# Shaping a minibinder for L-2-amino-thiazoline-4-carboxylic acid hydrolase

The target is L-2-amino-thiazoline-4-carboxylic acid hydrolase from Arcanobacterium.

Target sequence: MINNAHEAYKNLLDKAEDIGYRSPMSNNLYMVLAFFSFHVGNKDLIQHDEMKKIIDEFYDNKLIRRYLGLMNLNKPGVFKVFERGIHKRAAWIEKRRDVYPKNWDFDFSTQHVDGLYYRFTICPIAKLFQENYFAGYTPLFCAMDYKNFALMRENLHRDHIIAKGHGECDFWIVPDSITDPK

Starting binder sequence: MKELLKEFFKEFEKEYKKLDKPSDDKIKKLVHDAGFKEAEKTKDITTALLFYFIVNKIVKKIN

Backbone model:
């Protein structure tokens, strides 16, 4: 099972957009490829329901929960550092857009006054899945964002995902201590 | 997990030393191949994915 996933992963990695292995978004892409490789390498045994269970079990792991829980974004100083990190991530990507043209593209334009807002119109995960007839699986991996932010004590508000044909993915990330965010 | 990480670095260094000024693409493939090779020694999918998550965090600090 894991051996079959390894062989499938090599093929997925070759098909995925090159975003640079030092990219601050590298974990976002390569972990999705690692998860999905279990389906591709074991199509009869690991389908959509089994993939969801694998993802859920990963986020139930004590080390993962403790690791993400170190980022308490309800603390204003920690949230500001996180916010600066997201902007540095965006700057790294745009500085290298000519080399990695299909990396995520941050747009921070917003009317929101609370939290952090950004959207993408380019998602290398959605592109890979659409181009290879795996589009039915993409929402499963988009849903991982809710688990990540919840463990960091954030409410993710999202109206659009590229995986459903909306042309963008939006992220409004609000500390869960704010009850009526604007 | 410490033992798997030690074997990952040993395998990575062995294969990396064979390369002369490798491209980013070759380094990417080598890290992921070494990571999966060690993950294959685990009994369960969650442990393999956890190990691979750690390898992905480490890869940004190599070179």
């Amino acid at each position: 099972m894991i051996n079959n996933a390894h062989e499938a992963y090599k093929n997925l990695l070759d098909k995925a957009e090159d975003i640079g292995y030092r990219s601050p978004m590298s974990n976002n892409l390569y972990m999705v490829l690692a998860f999905f490789s279990f389906h591709v390498g074991n199509k009869d045994l690991i389908q959509h329901d089994e993939m969801k269970k694998i993802i859920d079990e990963f986020y139930d792991n004590k080390l993962i929960r403790r690791y993400l829980g170190l980022m308490n974004l309800n603390k204003p100083g920690v949230f500001k550092v996180f916010e600066r990190g997201i902007h540095k991530r965006a700057a790294w990507i745009e500085k290298r857009r000519d080399v990695y043209p299909k990396n995520w593209d941050f747009d921070f334009s917003t009317q929101h006054v609370d939290g952090l807002y950004y959207r993408f119109t380019i998602c290398p995960i959605a592109k890979l899945f659409q181009e290879n007839y795996f589009a039915g699986y993409t929402p499963l991996f988009c849903a991982m964002d809710y688990k990540n932010f919840a463990l960091m004590r954030e409410n993710l508000h999202r109206d659009h995902i590229i995986a459903k044909g909306h042309g963008e993915c939006d992220f409004w990330i609000v500390p869960d201590s704010i009850t009526d965010p604007k | 997990m410490k033992e798997l990480l030690k074997e990952f670095f040993k395998e990575f260094e062995k294969e990396y030393k064979k390369l002369d000024k490798p491209s980013d693409d070759k380094i990417k493939k080598l890290v992921h191949d070494a990571g999966f090779k060690e993950a294959e020694k685990t009994k369960d999918i969650t442990t393999a994915l956890l190990f691979y998550f750690i390898v992905n965090k480490i890869v940004k600090k190599i070179n």

All structures here are computed, and every effect on binding is predicted from them rather than measured.

## 1. What do D24E, F36H and L50Q do together?

This mutant scores below the starting design, which remains our reference. In the reference, Asp24 and Phe36 sit on the binder's second helix, the former against target Tyr21 and the latter against target Ala5, His6 and Tyr9. Leu50, on the third helix, meets target Leu63 and Ile64. The mutant cannot be placed reliably on the target. Making hydrophobic contacts polar is a plausible cause, though no single mutation can be blamed.

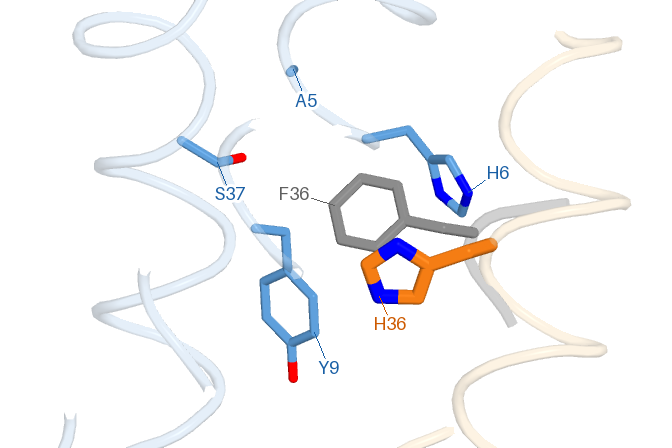
F36H, with the old side chain in gray, the new one in orange, and target Ala5, His6, Tyr9 and Ser37 in blue. Here and below, any dashes link polar atoms that lie close in one sampled model; the discussion ignores those that don't recur across predictions.

## 2. How does the binder fare with F36M, E40M and F53V?

It is predicted to bind far more weakly, and its position becomes uncertain. Besides the Phe36 ring, the binder gives up Glu40, which hydrogen-bonds to target His6, and Phe53, which nestles among target Met31, Phe58, Ile64 and Tyr67. Methionine is a poor hydrogen-bond partner and valine is much smaller than phenylalanine, so several losses may add up.

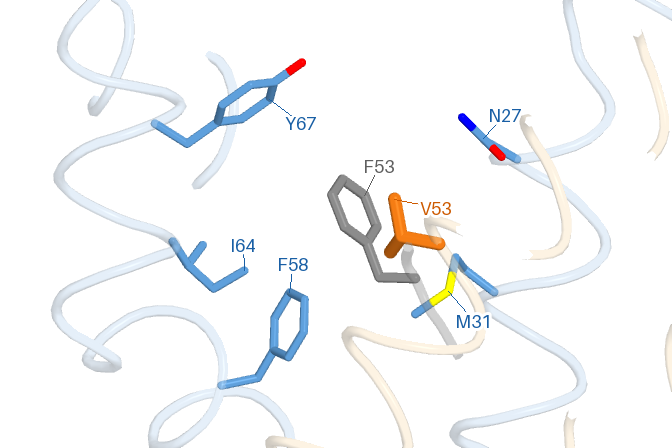
F53V beside target Met31, Phe58, Ile64 and Tyr67.

## 3. What happens with H32L alone?

The mutation is expected to reduce affinity. His32, on the binder's second helix, hydrogen-bonds to target Tyr9 and lies against Tyr9, Leu13 and Tyr30. With leucine, no dependable binding arrangement emerges. Since leucine offers only hydrocarbon, one inference is that this position prefers a side chain with a polar group.

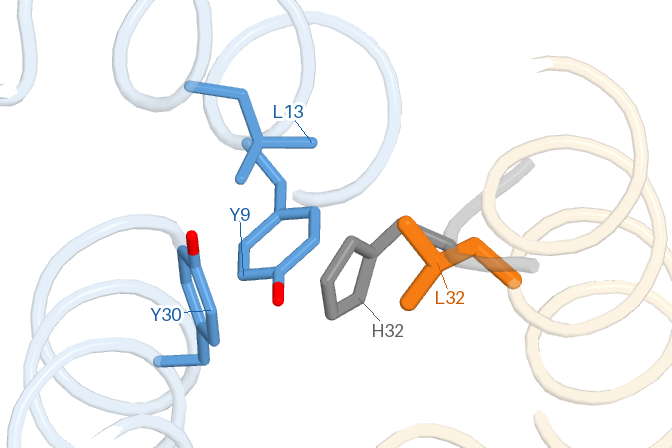
H32L among target Tyr9, Leu13 and Tyr30.

## 4. Where does a mutant with L49F and K60N rank?

It ranks far lower than the reference. On the binder's third helix, Leu49 fits among target Ala34, Phe35, Phe38 and Phe58, while Lys60 makes hydrogen bonds with target Arg22 and the backbone of Pro24. The mutant's contacts cannot be read with confidence. Phenylalanine may crowd an already aromatic pocket, or asparagine may lack the reach of lysine.

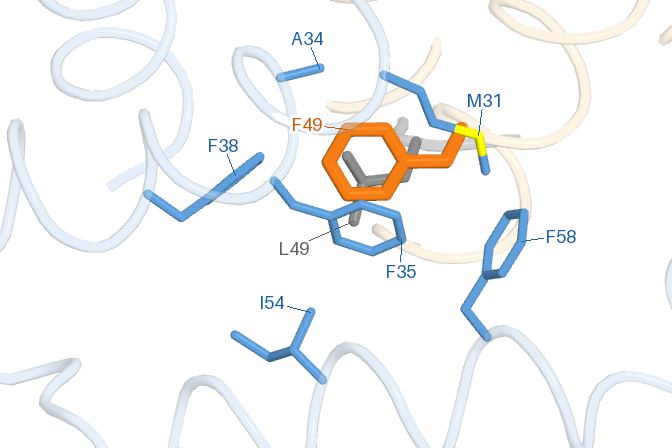
L49F with target Ala34, Phe35, Phe38 and Phe58 around it.

## 5. What does the calculation make of F53P?

It disfavors the mutation and finds no convincing placement for the binder. Proline removes the ring that lies against target Met31, Phe58, Ile64 and Tyr67. It also lacks the backbone amide hydrogen needed in mid-helix, so both the packing and the binder's third helix probably suffer.

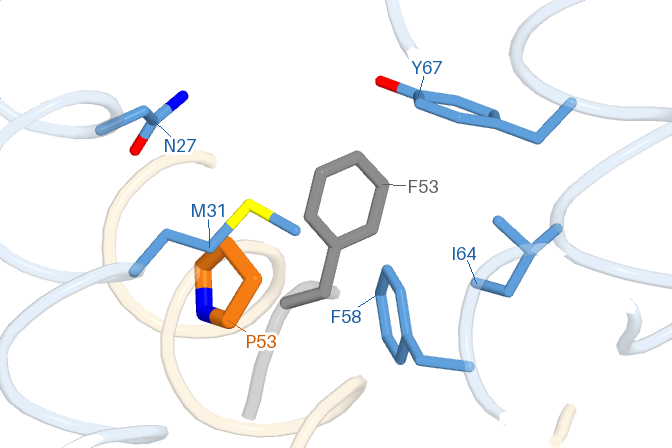
F53P facing target Met31, Phe58, Ile64 and Tyr67.

## 6. What should we expect from E40S with I62T?

The pair is expected to reduce affinity sharply. Binder Glu40 touches target Asn3 and hydrogen-bonds to His6, and binder Ile62, near the chain's end, makes a backbone hydrogen bond to target Arg22. Serine may be too short to reach His6, whereas threonine could in principle keep a backbone bond. The mutant complex is too uncertain to confirm either idea.

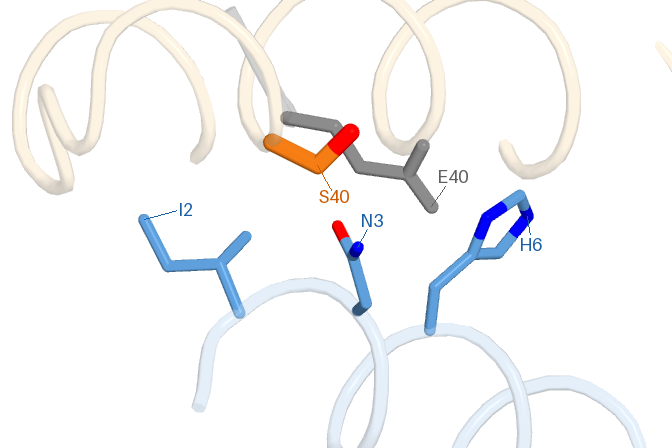
E40S laid onto the reference pose, near target Ile2, Asn3 and His6.

## 7. How do H32F and D44A compare with the reference?

Together they score far below it, with no trustworthy model of the complex. Asp44, in a binder loop, only grazes target Ile2. Phenylalanine at binder position 32 cannot make histidine's hydrogen bond to target Tyr9, which echoes H32L. Still, the loop aspartate might matter to the binder's own fold, and this mutant cannot separate the two effects.

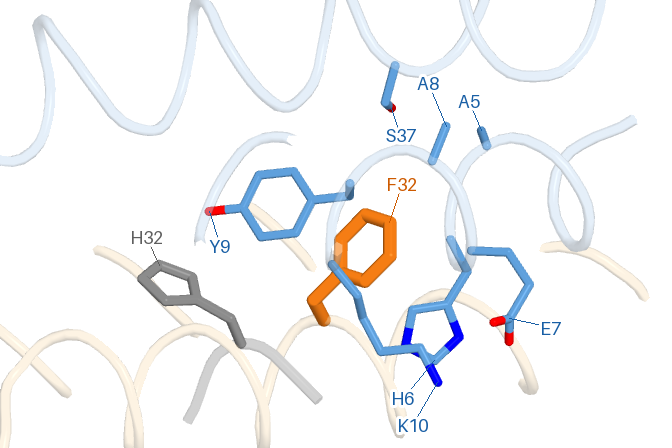
H32F superimposed on the reference pose, with target His6, Tyr9 and Lys10 among the residues drawn.

## 8. What comes of K28R plus I62L?

The mutant ranks about level with the reference, so neither mutation is kept. On the binder's second helix, Arg28 retains lysine's contacts with target Leu13 and Tyr21 and adds packing and a hydrogen bond with Tyr30. Meanwhile, binder positions 60 and 62 lose their backbone hydrogen bonds to target Arg22. The gains and losses may simply cancel.

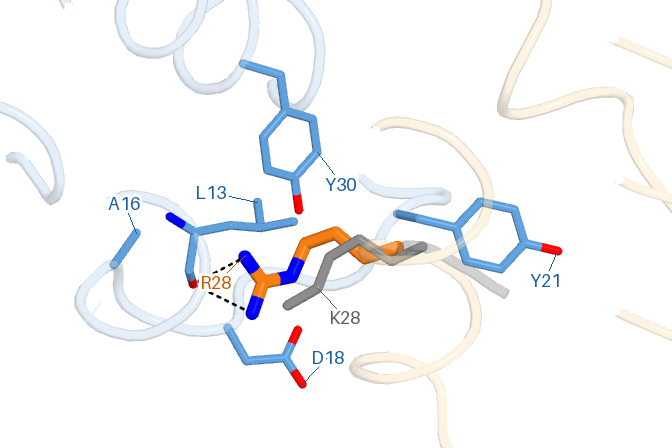
K28R alongside target Leu13, Tyr21 and Tyr30.

## 9. What is the effect of L50I with F53Y?

This mutant is predicted to bind more tightly, and it becomes the reference. Binder Ile50 keeps leucine's contact with target Ile64 and trades Leu63 for Phe58 and Asn61. Binder Tyr53 preserves the old ring's contacts with target Met31, Phe58, Ile64 and Tyr67, and also reaches Asn27. These conservative changes seem to keep the hydrophobic patch covered while extending to its polar rim, although their separate contributions are unknown.

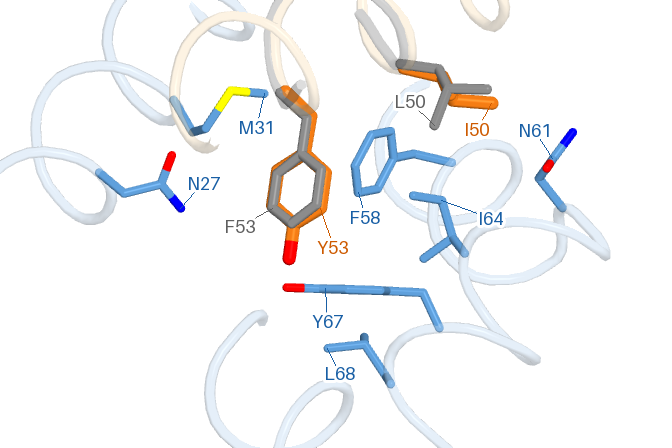
F53Y and L50I against target Asn27, Met31, Phe58, Asn61, Ile64 and Tyr67.

## 10. How does shortening a side chain with E40D play out?

The mutant scores below the new reference, and glutamate stays. Binder Glu40 rests against target Ile2 and His6 and hydrogen-bonds to His6. Asp40 still touches Ile2, but leaves His6 and bonds to the backbone of target Asn3. The charge is unchanged, which suggests that the length needed to reach His6 is what matters.

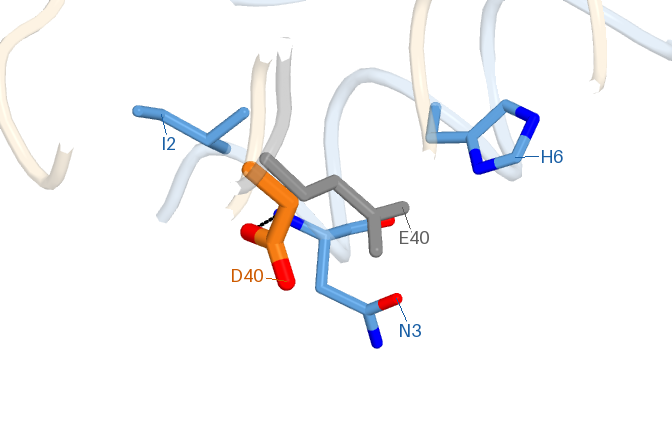
E40D next to target Ile2, Asn3 and His6.

## 11. What if H32F and L49F are combined?

The calculation strongly disfavors the combination and leaves its docking unresolved. In the reference, binder His32 still hydrogen-bonds to target Tyr9, and binder Leu49 occupies the pocket of target Ala34, Phe35, Phe38 and Phe58. Each mutation has appeared in another low-ranking pair, so a phenyl ring may suit neither site, but neither is tested alone.

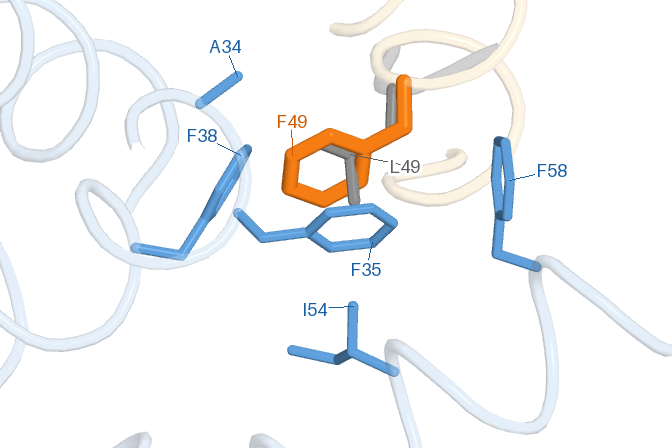
L49F amid target Ala34, Phe35, Phe38, Ile54 and Phe58.

## 12. What does N63V do at the binder's C-terminus?

It is expected to enhance affinity and is carried forward with L50I and F53Y. Val63 keeps asparagine's backbone hydrogen bond to target Arg22 but loses the packing against it, so its own contacts do not explain the gain.

The benefit may lie in shifts nearby. Binder Asp24 now touches target Arg22, and binder Lys60 meets target Tyr21 and exchanges its hydrogen bond to Pro24 for one to Ser26. Farther away, binder Glu40 loses its packing against target His6.

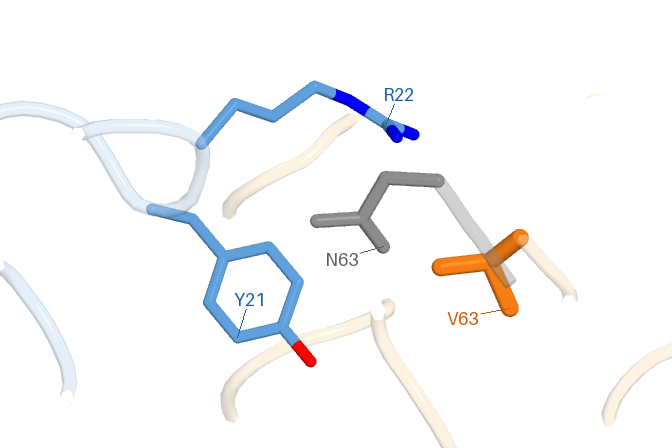
N63V beside target Tyr21 and Arg22.

## 13. How does lengthening a side chain with N56Q affect the ranking?

The ranking hardly moves, and the reference keeps asparagine. Asn56, on the binder's third helix, only brushes target Asn27 and Tyr30, while the longer glutamine settles against both. Elsewhere, binder Tyr52 gains a contact with target Met31, and binder Asp24 loses its packing with target Arg22. More local contact need not mean tighter predicted binding.

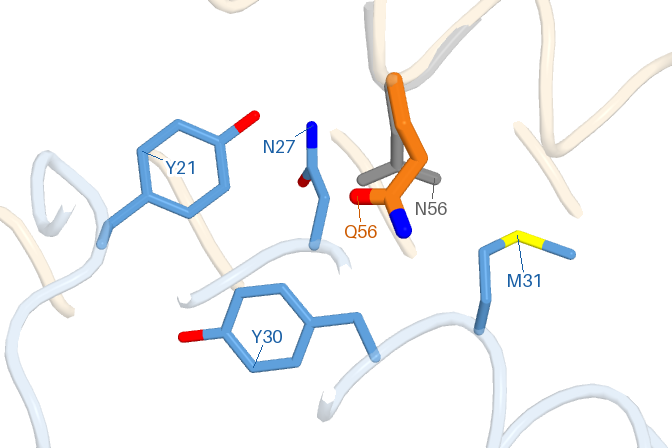
N56Q near target Tyr21, Asn27, Tyr30 and Met31.

## 14. What follows from the larger ring of Y52W?

Predicted affinity is about the same, so tyrosine stays. Tyr52, on the binder's third helix, lies against target Tyr9 and Ala34 and hydrogen-bonds to Tyr9. Tryptophan gives up that bond but spreads onto target Tyr30 and Met31, while binder Lys28 loses touch with Tyr30. The site evidently has room, and the wider packing may just offset the losses.

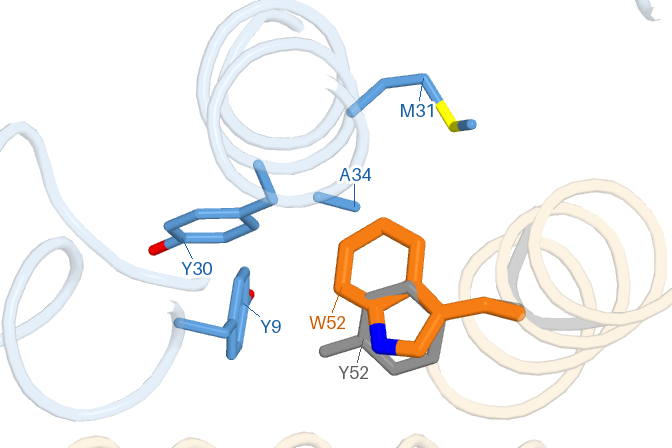
Y52W among target Tyr9, Tyr30, Met31 and Ala34.

## 15. Where do H32T, D33E and I45P leave the design?

The calculation favors this mutant, and all three mutations enter the reference. By this stage binder His32 touches target Tyr9, Lys10 and Leu13 but no longer hydrogen-bonds to Tyr9. Thr32 keeps that packing and adds a backbone hydrogen bond to target His6. Binder Glu33, like the aspartate before it, only skims target His6 and Lys10. Binder Pro45 retains isoleucine's contacts with target Phe38 and Ile54 and adds Met1. Elsewhere, binder Val31 picks up target Tyr21, and binder Phe36 loses target Phe38.

Why might these residues fit? Threonine is polar, unlike the leucine and phenylalanine tried at position 32. Position 45 begins the third helix, where proline is usually easier to accommodate than in the middle, as at 53. These are inferences, and no one mutation can take the credit.

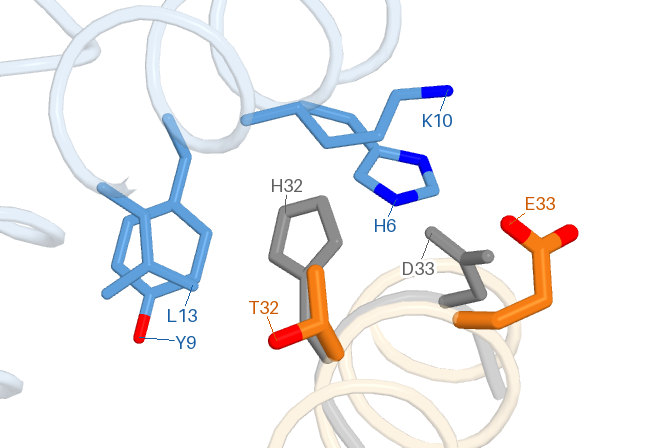
H32T and D33E opposite target His6, Tyr9, Lys10 and Leu13.

## 16. What happens when D24P comes with F36E?

Binding is predicted to be far weaker, and the mutant is set aside without a credible bound structure. In the reference, binder Asp24 sits against the target loop from Gly20 to Arg22, hydrogen-bonds to its backbone and forms a salt bridge with Arg22. Proline's side chain can supply neither polar interaction. Glu36 also puts a charge where the binder's ring covers target Ala5, His6 and Tyr9. Either change could be costly.

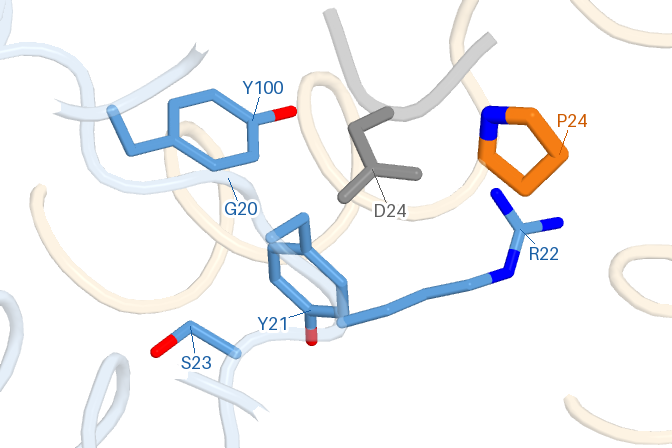
D24P laid onto the reference pose, by target Gly20, Tyr21, Arg22 and Ser23.

## 17. What does reversing a charge with E13K do?

The mutant scores on a par with the reference and is not adopted. Position 13 lies on the binder's first helix, and neither glutamate nor lysine makes a lasting contact with the target, which probably explains the indifference.

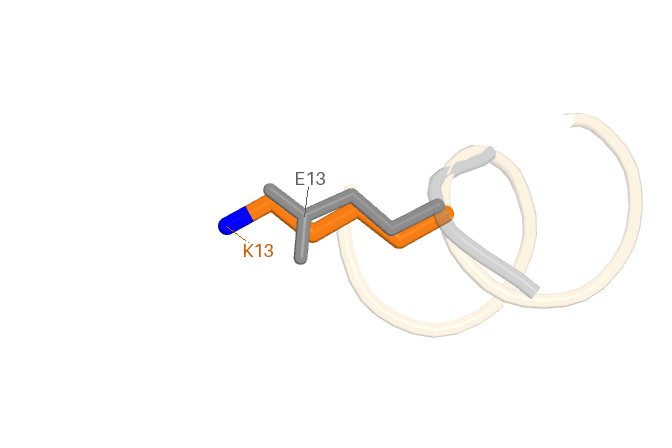
E13K, with no target residue close enough to be drawn.

## What does this target want from a binder?

The best design is mutant 15, which carries H32T, D33E, I45P, L50I, F53Y and N63V. It ranks far higher than the start, and its interface is predicted with confidence.

Final binder sequence: MKELLKEFFKEFEKEYKKLDKPSDDKIKKLVTEAGFKEAEKTKDPTTALIFYYIVNKIVKKIV

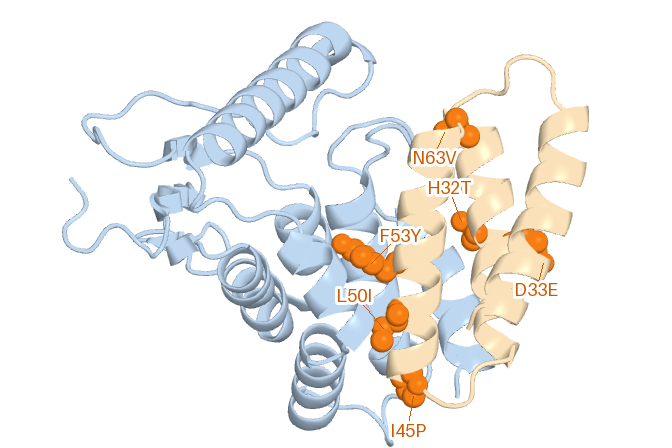
The whole final complex, with the target in pale blue, the binder in pale orange and side chains that differ from the start as orange spheres.

The predictions favor a third helix that presents a hydrophobic face to target Met31, Phe35, Phe38, Phe58, Ile64 and Tyr67. On the binder, that means leucine at 49, an aliphatic residue such as isoleucine at 50, and aromatic rings at 52 and 53. Tyrosine serves at both, and tryptophan does about as well at 52. Proline is accommodated at 45, where the helix starts.

Along the binder's second helix, they favor a polar residue such as threonine at 32, phenylalanine at 36 against target Tyr9, and glutamate at 40 to reach target His6. The target loop around Tyr21 and Arg22 is held by the binder's acidic Asp24, the long side chains of Lys28 and Lys60, and the small hydrophobic Val63.

Single mutants argue against leucine at 32, the shorter aspartate at 40 and proline at 53. With less certainty, because these mutations come in combinations, the predictions also discourage phenylalanine at 32 or 49, a polar residue at 50, loss of the ring at 36 or 53, and replacement of Asp24 or Lys60.